# Editing a nanobody against a Syntrophus DUF3562 protein

The surface covered by this nanobody was a largely hydrophobic patch, made up of a loop and the helical stretch after it, with charged side chains around its rim. The target was a DUF3562 domain-containing protein from Syntrophus, and the sequence used may be just one domain of it. All structures and binding effects described here were inferred by computation, not observed.

Target sequence: MEPLKLGEETERKKHQQSIEDLCRLLEMPMEKISAAYAQELEMMRHTAKIKEFLPILVSRKVKSFLRRP

Starting nanobody: QVQLQQSGGGLVQAGGSLRLSCAASGRTLSGYVVGWFRQAPGKEREFVGGIIWDDGATTYADSVRGRFTISRDDAKATVYLQMNSLKPEDTAVYYCATFDPEGLLQRSPDDYIWGQGTQVTVSS

Predicted structure:
């Protein structure tokens, strides 16, 4: 069994928490939020200098895309 | 041009608390991010936590989550780092830095505006 990489699990949990928070905020299905989030995260993760900000940055972008009048 | 002045460090016993301050002069922090970093002897500088000034959103490194809290005071253009439940491994020189949001994605940390640093020492 491979050792668990604690930092990666913690990062994954933070993104999952952000997705859940967005679902509540936007009142949208988990499936739709998760898909938009994953797409934006993939676009940002390769350039982020401070990865601890990624949940905030991705959440802002997803919120901007999906919060339409 | 913004300049950052730090204060609030010192010596404290394990389990104690300290509050660090990072005050901007020359301009407001509107549109900026403020980050806290620390560097212990013989180690590389590491991110501690940060705040996006305009909306107050914060994030923290896992090693300090639940113990450290970042806040701001608009009128004083100041960011605070409240450090609780301090441990000897928190001993380091603490730096604040500010930068535009592009500094999170593409800008080198060498291009951030850095405060002068303050020593925090946590004894057993």
């Amino acid at each position: 069994m491979e050792p668990l990489k604690l930092g990666e699990e913690t990062e994954r949990k933070k993104h999952q928490q952000s997705i859940e928070d967005l679902c509540r905020l936007l009142e949208m299905p988990m499936e739709k939020i998760s898909a938009a989030y994953a797409q934006e995260l993939e676009m940002m993760r390769h350039t982020a200098k401070i990865k601890e900000f990624l949940p905030i940055l991705v959440s802002r972008k997803v919120k901007s895309f999906l919060r339409r009048p | 041009q913004v300049q950052l002045q730090q204060s609030g460090g010192g010596l404290v016993q394990a389990g104690g608390s300290l509050r660090l301050s990072c005050a901007a002069s020359g301009r407001t922090l509107s549109g900026y991010v403020v980050g806290w970093f620390r560097q212990a002897p013989g180690k590389e500088r590491e991110f501690v936590g940060g705040i996006i000034w305009d909306d107050g959103a914060t994030t923290y490194a896992d090693s300090v989550r639940g113990r450290f809290t970042i806040s701001r005071d608009d009128a004083k253009a100041t960011v605070y780092l409240q450090m609780n439940s301090l441990k000897p491994e928190d001993t380091a020189v603490y730096y604040c830095a500010t930068f535009d949001p592009e500094g999170l994605l593409q800008r080198s940390p060498d291009d951030y505006i850095w405060g002068q640093g303050t020593q925090v020492t946590v004894s057993s």

Numbering runs sequentially along each chain and follows no antibody scheme. In the starting model, the binder's Val33, Phe47, Ile52, Thr59 and Leu104 surrounded target Phe53. Framework Phe37 lay against target Ile50, and framework Asp62 formed a salt bridge with target Lys14. Every edit below was made in the binder and judged against the parent, meaning the best design up to that point.

## Trial 1: Leu105Ser

Leu105, in CDR3, rested against target Ala48 and Leu57. On changing it to serine, predicted binding suffered, and the starting design remained the parent. The variant could not be placed reliably on the target. A small polar side chain probably left this hydrophobic spot uncovered.

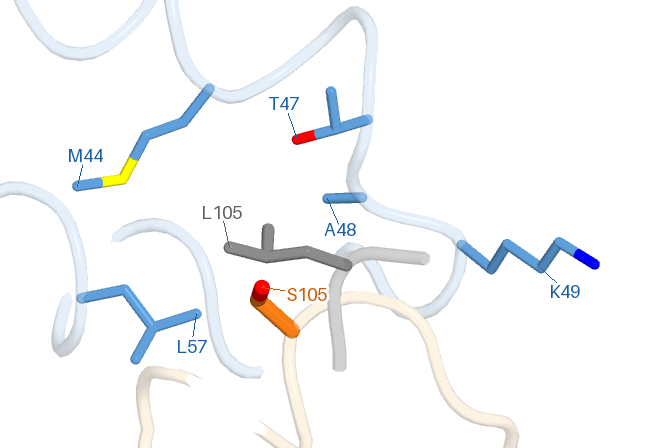
Leu105Ser near target Met44, Thr47, Ala48, Lys49 and Leu57, with the old side chain gray, the new one orange and target residues blue. In every panel, a dashed line is a polar contact in that particular model; the text goes by what most predictions agree on, which may be fewer bonds.

## Trial 2: Ile51Asn, Thr59Tyr and Leu105Glu

In CDR2, Ile51 grazed target Phe53, while Thr59 hydrogen-bonded to the backbone of target Glu52 and packed against Glu52, Phe53 and Ile56. Leu105 still met target Ala48 and Leu57. Making these edits together was predicted to compromise binding, so they were dropped. No dependable pose emerged. A charge at hydrophobic position 105 was a plausible culprit, but the effects could not be separated.

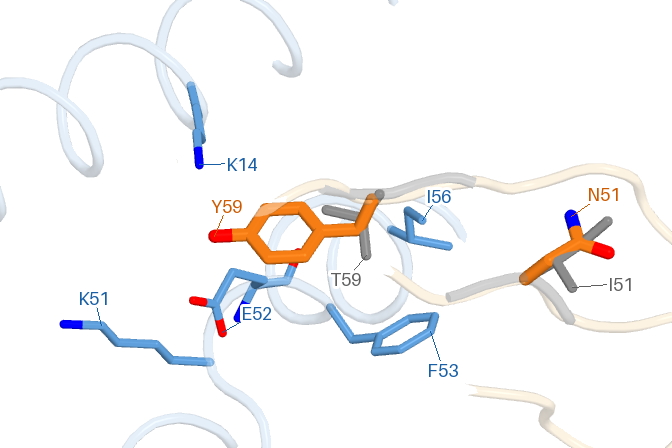
Thr59Tyr and Ile51Asn, laid onto the earlier design's pose, with target Lys14, Lys51, Glu52, Phe53 and Ile56.

## Trial 3: Gly50Ile

The binder's Gly50, in CDR2, made only glancing contact with target Phe53. With the parent as the baseline, isoleucine lowered predicted affinity and was not kept. The binding position became uncertain. Perhaps the glycine had left room for the target's ring, and a branched side chain filled it.

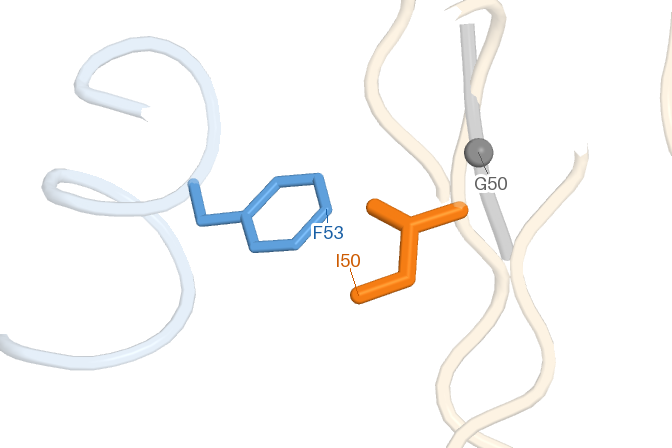
Gly50Ile beside target Phe53.

## Trial 4: Gly103Asn

Gly103, in CDR3, just brushed target Lys49. Modelled binding suffered with asparagine here, and the glycine stayed. There was no trustworthy pose to inspect, and so faint a contact explained little. The loop may have needed a backbone shape that comes most easily to glycine.

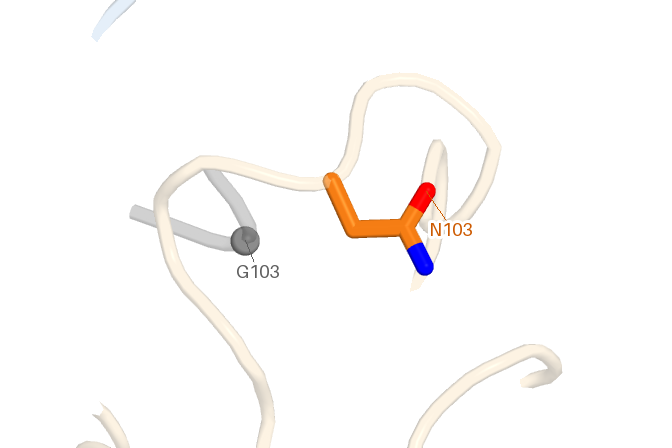
Gly103Asn laid onto the earlier design's pose, with no target residue close enough to be drawn.

## Trial 5: Pro101Glu

Pro101, in CDR3, had no consistent contact with the target. Replacing it with glutamate was predicted to improve binding, and this variant became the parent. Glu101 found no lasting partner either, and the binder's Leu104 lost its packing against target Ile50, so the contacts did not explain the gain. Removing proline may have freed the loop, or the negative charge may have suited the basic residues around the site.

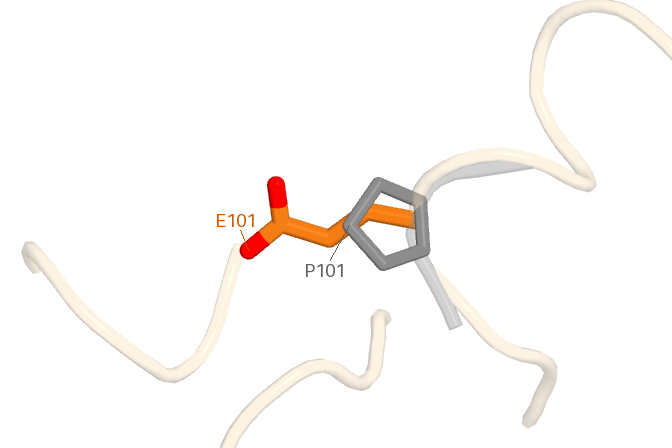
Pro101Glu, with no target residue near enough to be shown.

## Trial 6: Ile52Phe and Asp100Leu

Ile52, in CDR2, packed against target Phe53 and Arg60, whereas Asp100, in CDR3, made no regular contact. Relative to the parent, the pair raised predicted affinity, and both edits were carried forward.

Phe52 kept the old contacts and also reached target Ile56 and Leu57, while the binder's Leu105 picked up target Met44. Leu100 stayed off the interface. A broad ring spanning the helix face was the natural explanation, although the two edits were not tested apart.

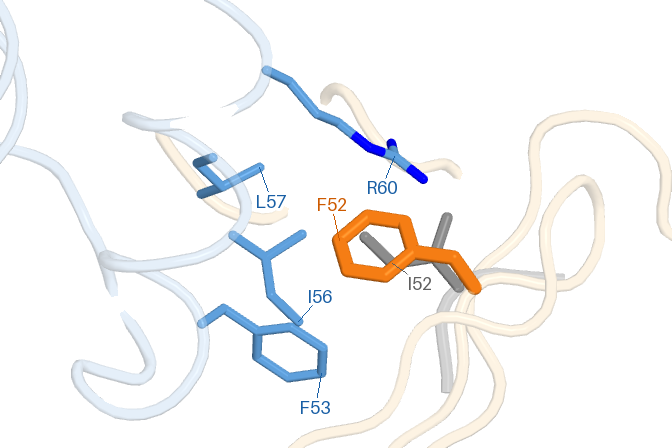
Ile52Phe against target Phe53, Ile56, Leu57 and Arg60.

## Trial 7: Glu101Leu and Arg107Ser

In the new parent, Glu101 formed a salt bridge with target Arg60, and Arg107, also in CDR3, had no stable contact. As for this pair of edits, predicted binding suffered, and neither was retained.

Leu101 lay against target Ile56 and Leu57, and Ser107 grazed target Lys49. A few contacts appeared elsewhere, but the binder's Phe52 lost target Phe53 and Leu57, and its Asp55 lost a salt bridge to Arg60. Giving up charge pairing and ring packing probably cost more than the leucine supplied.

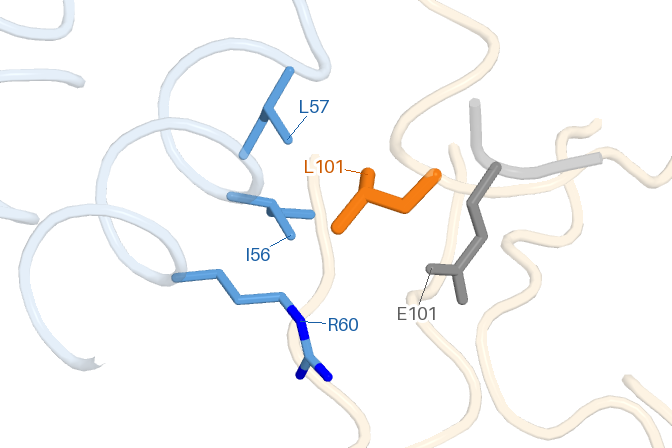
Glu101Leu with target Ile56, Leu57 and Arg60.

## Trial 8: Gln106Gly

Gln106, in CDR3, lightly touched target Thr47 and Lys49. Cutting it back to glycine left expected binding about the same, and the parent was unchanged. Glycine made the same faint contacts, suggesting that the glutamine side chain contributed little in this setting.

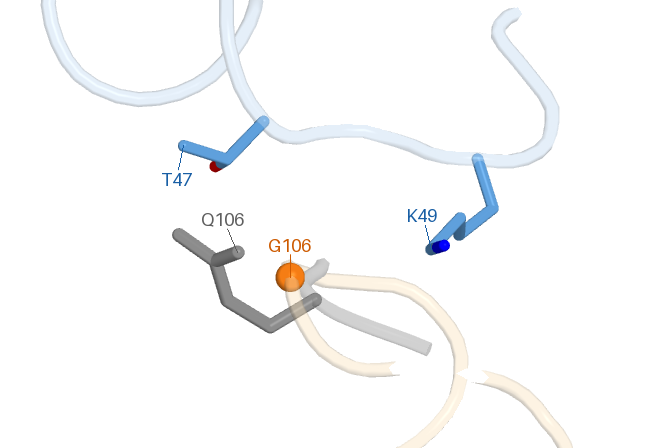
Gln106Gly near target Thr47 and Lys49.

## Trial 9: Phe99Ile

Phe99, in CDR3, made marginal contact with target Ile50. Against the parent, isoleucine raised predicted affinity and was adopted.

Ile99 had no persistent target contact itself. The binder's Pro109, however, now packed against target Lys49 and Ile50, while its Leu104 lost a backbone hydrogen bond to Lys49. The smaller side chain apparently let CDR3 settle differently against the target loop.

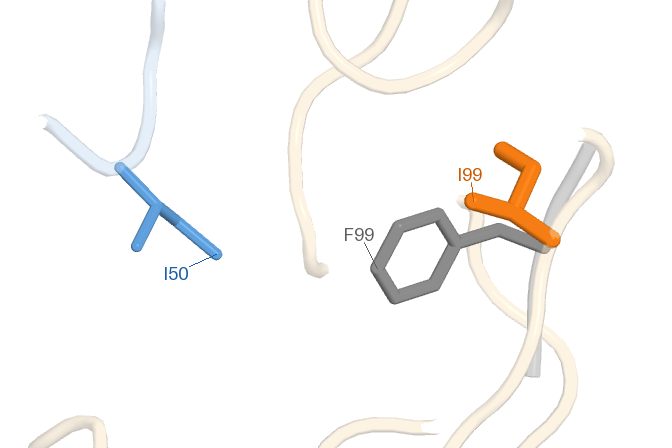
Phe99Ile near target Ile50.

## Trial 10: Thr59Phe and Pro109Glu

Thr59 bonded to the backbone of target Glu52 and packed against Glu52 and Phe53, while Pro109 rested on target Lys49 and Ile50. With both replaced, computed binding suffered badly, and the parent stood.

The pose shifted. Phe59 met target Phe53 and Ile56 but had no hydroxyl for the hydrogen bond, and Glu109 scarcely reached target Ile50. The binder's Leu105 gained a backbone bond to target Lys49, but Val33 lost target Phe53, and Phe37 and Phe47 both lost Ile50. Either edit could have unseated this hydrophobic packing.

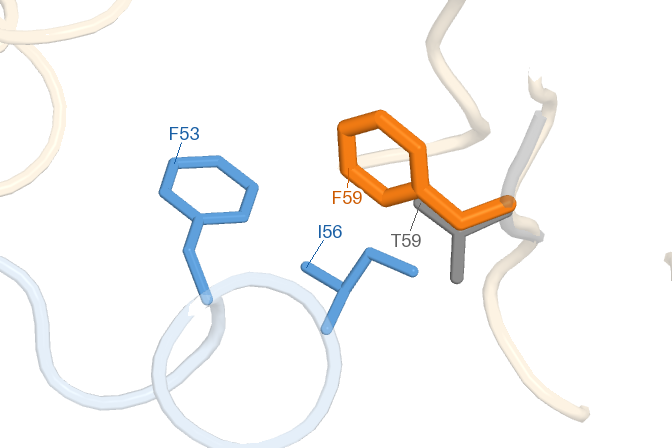
Thr59Phe with target Phe53 and Ile56, the old binder laid onto the new pose.

## Trial 11: Gln106Gly

In the parent carrying Ile99, Gln106 had no consistent target contact. Glycine was predicted to compromise binding in this background, and it was discarded.

Gly106 skimmed target Thr47 and Lys49. The binder's Leu104 and Leu105 gained backbone hydrogen bonds to target Lys49 and Thr47, respectively, but Pro109 lost its packing. Added flexibility may have undone the loop arrangement that came with Ile99, which would explain why the same edit had been neutral earlier.

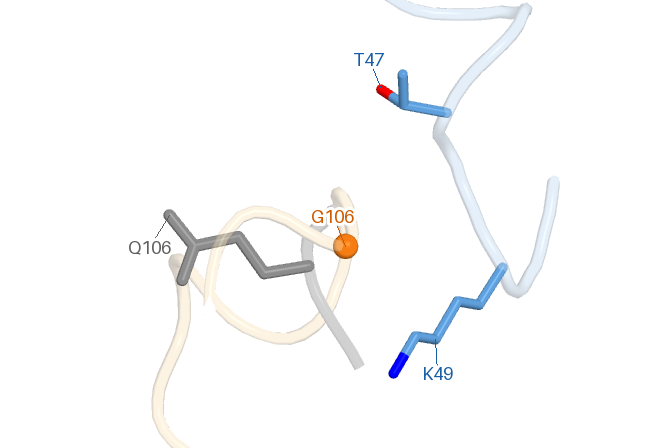
Gln106Gly in the Ile99 background, with target Thr47 and Lys49.

## Trial 12: Phe52Ile and Glu102Ser

Phe52 spanned target Phe53, Ile56, Leu57 and Arg60, while Glu102, in CDR3, had no regular partner. Compared with the parent, this pair lowered predicted affinity sharply and was set aside.

Ile52 reached only target Phe53 and Arg60, and Ser102 found no lasting contact. Among other changes, the binder's Phe37 lost target Ile50, and Asp62 lost its salt bridge to target Lys14. Reduced coverage of the helix probably mattered, though removing a negative charge may also have contributed.

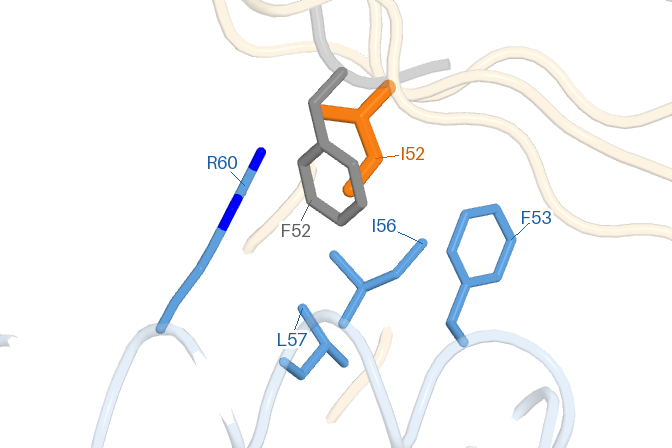
Phe52Ile with target Phe53, Ile56, Leu57 and Arg60.

## Trial 13: Phe52Tyr and Thr59Gln

Phe52 covered the target helix from Phe53 to Arg60, and Thr59 held the backbone of target Glu52. For this combination, modelled binding suffered heavily, and the parent was kept.

Tyr52 hydrogen-bonded to target Arg60 and still met Ile56, but left Phe53 and Leu57. Gln59 bonded to the backbone of target Glu52 and Ile56. Meanwhile, the binder's Phe37 and Phe47 lost target Ile50, and Asp55 lost its bridge to Arg60. The new hydrogen bonds seemed a poor exchange for that packing and charge pairing.

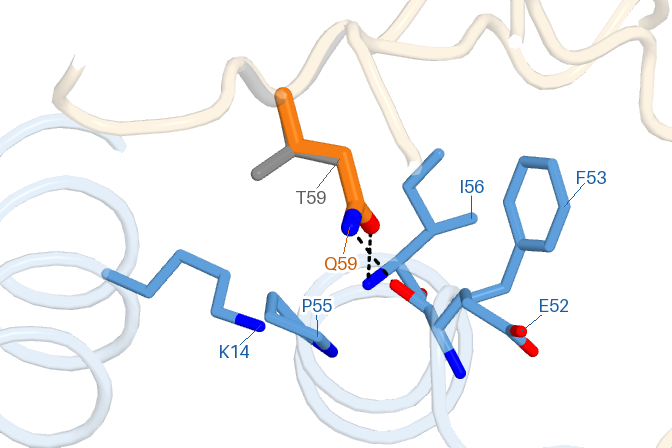
Thr59Gln with target Lys14, Glu52, Phe53, Pro55 and Ile56, the old binder laid onto the new pose.

## Trial 14: Phe52Leu, Leu104Lys and Pro109Glu

Phe52 and Leu104 both packed against target Phe53 and Leu57, and Pro109 against target Lys49 and Ile50. Changing all three was predicted to compromise binding severely, so none was kept. The model gave no convincing placement. Shrinking the ring while putting charges at hydrophobic contacts probably disrupted the core, but no single edit could be blamed.

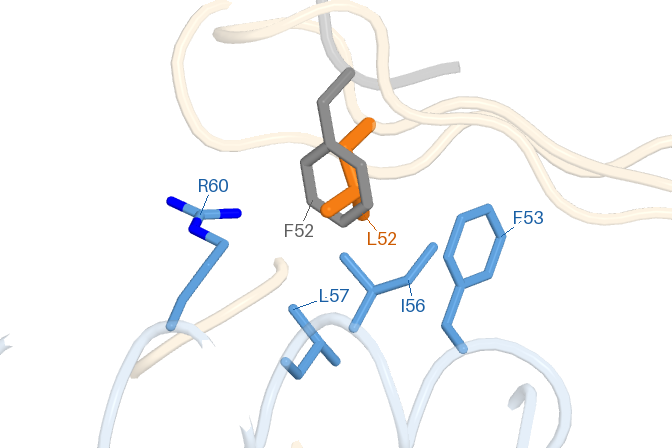
Phe52Leu with target Phe53, Ile56, Leu57 and Arg60.

## Trial 15: Phe52Ile, Glu101Tyr and Arg107Pro

Phe52 lay across the target helix, Glu101 paired with target Arg60, and Arg107 grazed target Lys49. Taking the parent as the baseline, these edits lowered predicted affinity and went no further.

Ile52 kept only target Phe53. Tyr101 packed against target Leu57 and Arg60, replacing the salt bridge with a hydrogen bond, and Pro107 met target Thr47. The binder's Ile99 and Leu104 gained contacts on the target loop as Phe37 and Pro109 lost theirs. The additions apparently could not make up for the missing ring and charge.

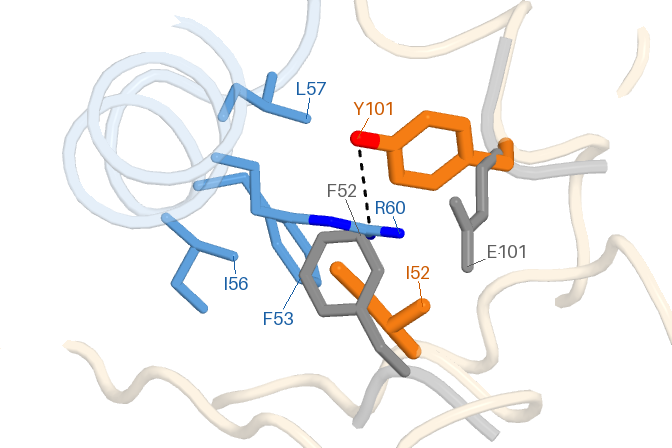
Phe52Ile and Glu101Tyr with target Phe53, Ile56, Leu57 and Arg60.

## Trial 16: Leu100His, Leu105Gly and Arg107Leu

Leu100 had no steady partner, Leu105 packed against target Met44, Ala48 and Leu57, and Arg107 brushed target Lys49. Here predicted binding suffered greatly, and the parent again stood. No reliable complex was obtained. Losing the side chain at 105 was the likeliest cause, in keeping with the serine and glutamate variants, although the other edits may have added to it.

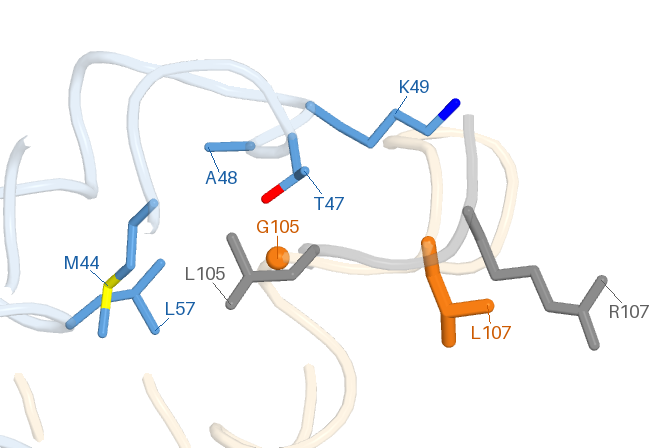
Leu105Gly and Arg107Leu with target Met44, Thr47, Ala48, Lys49 and Leu57.

## Trial 17: Thr58Ser, Leu104Ile and Gln106Phe

Thr58, in CDR2, just touched target Ile56. Leu104 packed against target Phe53 and Leu57, and Gln106 had no lasting contact. Together these edits were predicted to improve binding, and all three were carried forward.

Ser58 and Ile104 kept their predecessors' contacts, while Phe106 packed against target Thr47. The binder's Leu105 also gained Thr47 and a backbone hydrogen bond to target Lys49, although Pro109 lost Lys49. Fuller coverage of the Thr47 edge was a plausible reason, but no edit was isolated.

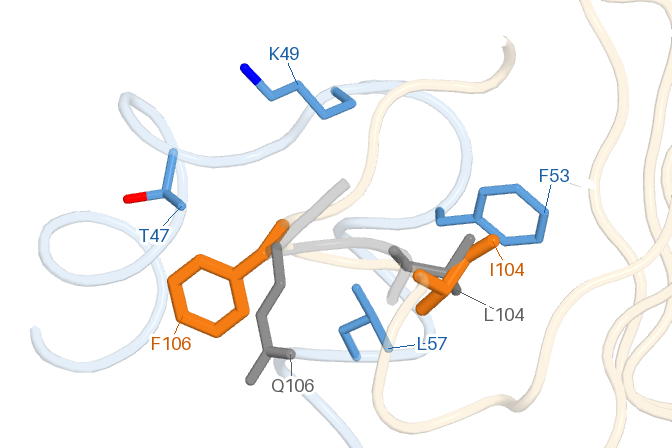
Leu104Ile and Gln106Phe with target Thr47, Lys49, Phe53 and Leu57.

## The final design

The trial 17 variant was the best overall, carrying Ile52Phe, Thr58Ser, Phe99Ile, Asp100Leu, Pro101Glu, Leu104Ile and Gln106Phe. It was predicted to bind far better than the start, with moderate confidence in the modelled interface.

Final sequence: QVQLQQSGGGLVQAGGSLRLSCAASGRTLSGYVVGWFRQAPGKEREFVGGIFWDDGASTYADSVRGRFTISRDDAKATVYLQMNSLKPEDTAVYYCATILEEGILFRSPDDYIWGQGTQVTVSS

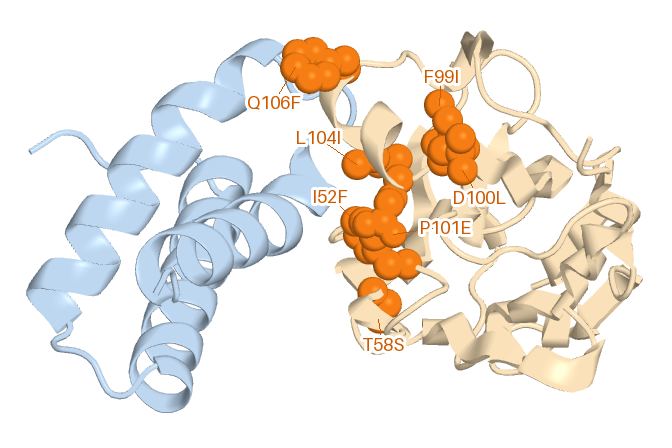
The whole final complex, with the target pale blue, the binder pale orange and side chains that differ from the start as orange spheres.

## What this target wants from a binder

Above all, the predictions favored hydrophobic coverage of target Phe53, Ile56, Leu57 and Ile50. On the binder, that meant phenylalanine at 52, an aliphatic side chain at 104 and leucine at 105, supported by Val33, Phe37, Phe47 and Pro109. They also favored isoleucine over phenylalanine at 99, probably for the shape of CDR3, and accepted a ring at 106 against target Thr47.

At the rim, the favored design paired Asp55 and Glu101 with target Arg60, and Asp62 with target Lys14. It also kept the small hydroxyl-bearing Thr59 against the backbone of target Glu52.

The predictions argued against replacing the binder's Gly50 or Gly103 with larger residues, shrinking Leu105, or putting charges at 104, 105 or 109. Every variant that replaced Phe52, Thr59 or Glu101 also fared worse. Much of this evidence came from combined edits, but it consistently suggested that extra hydrogen bonds were not worth the loss of hydrophobic packing.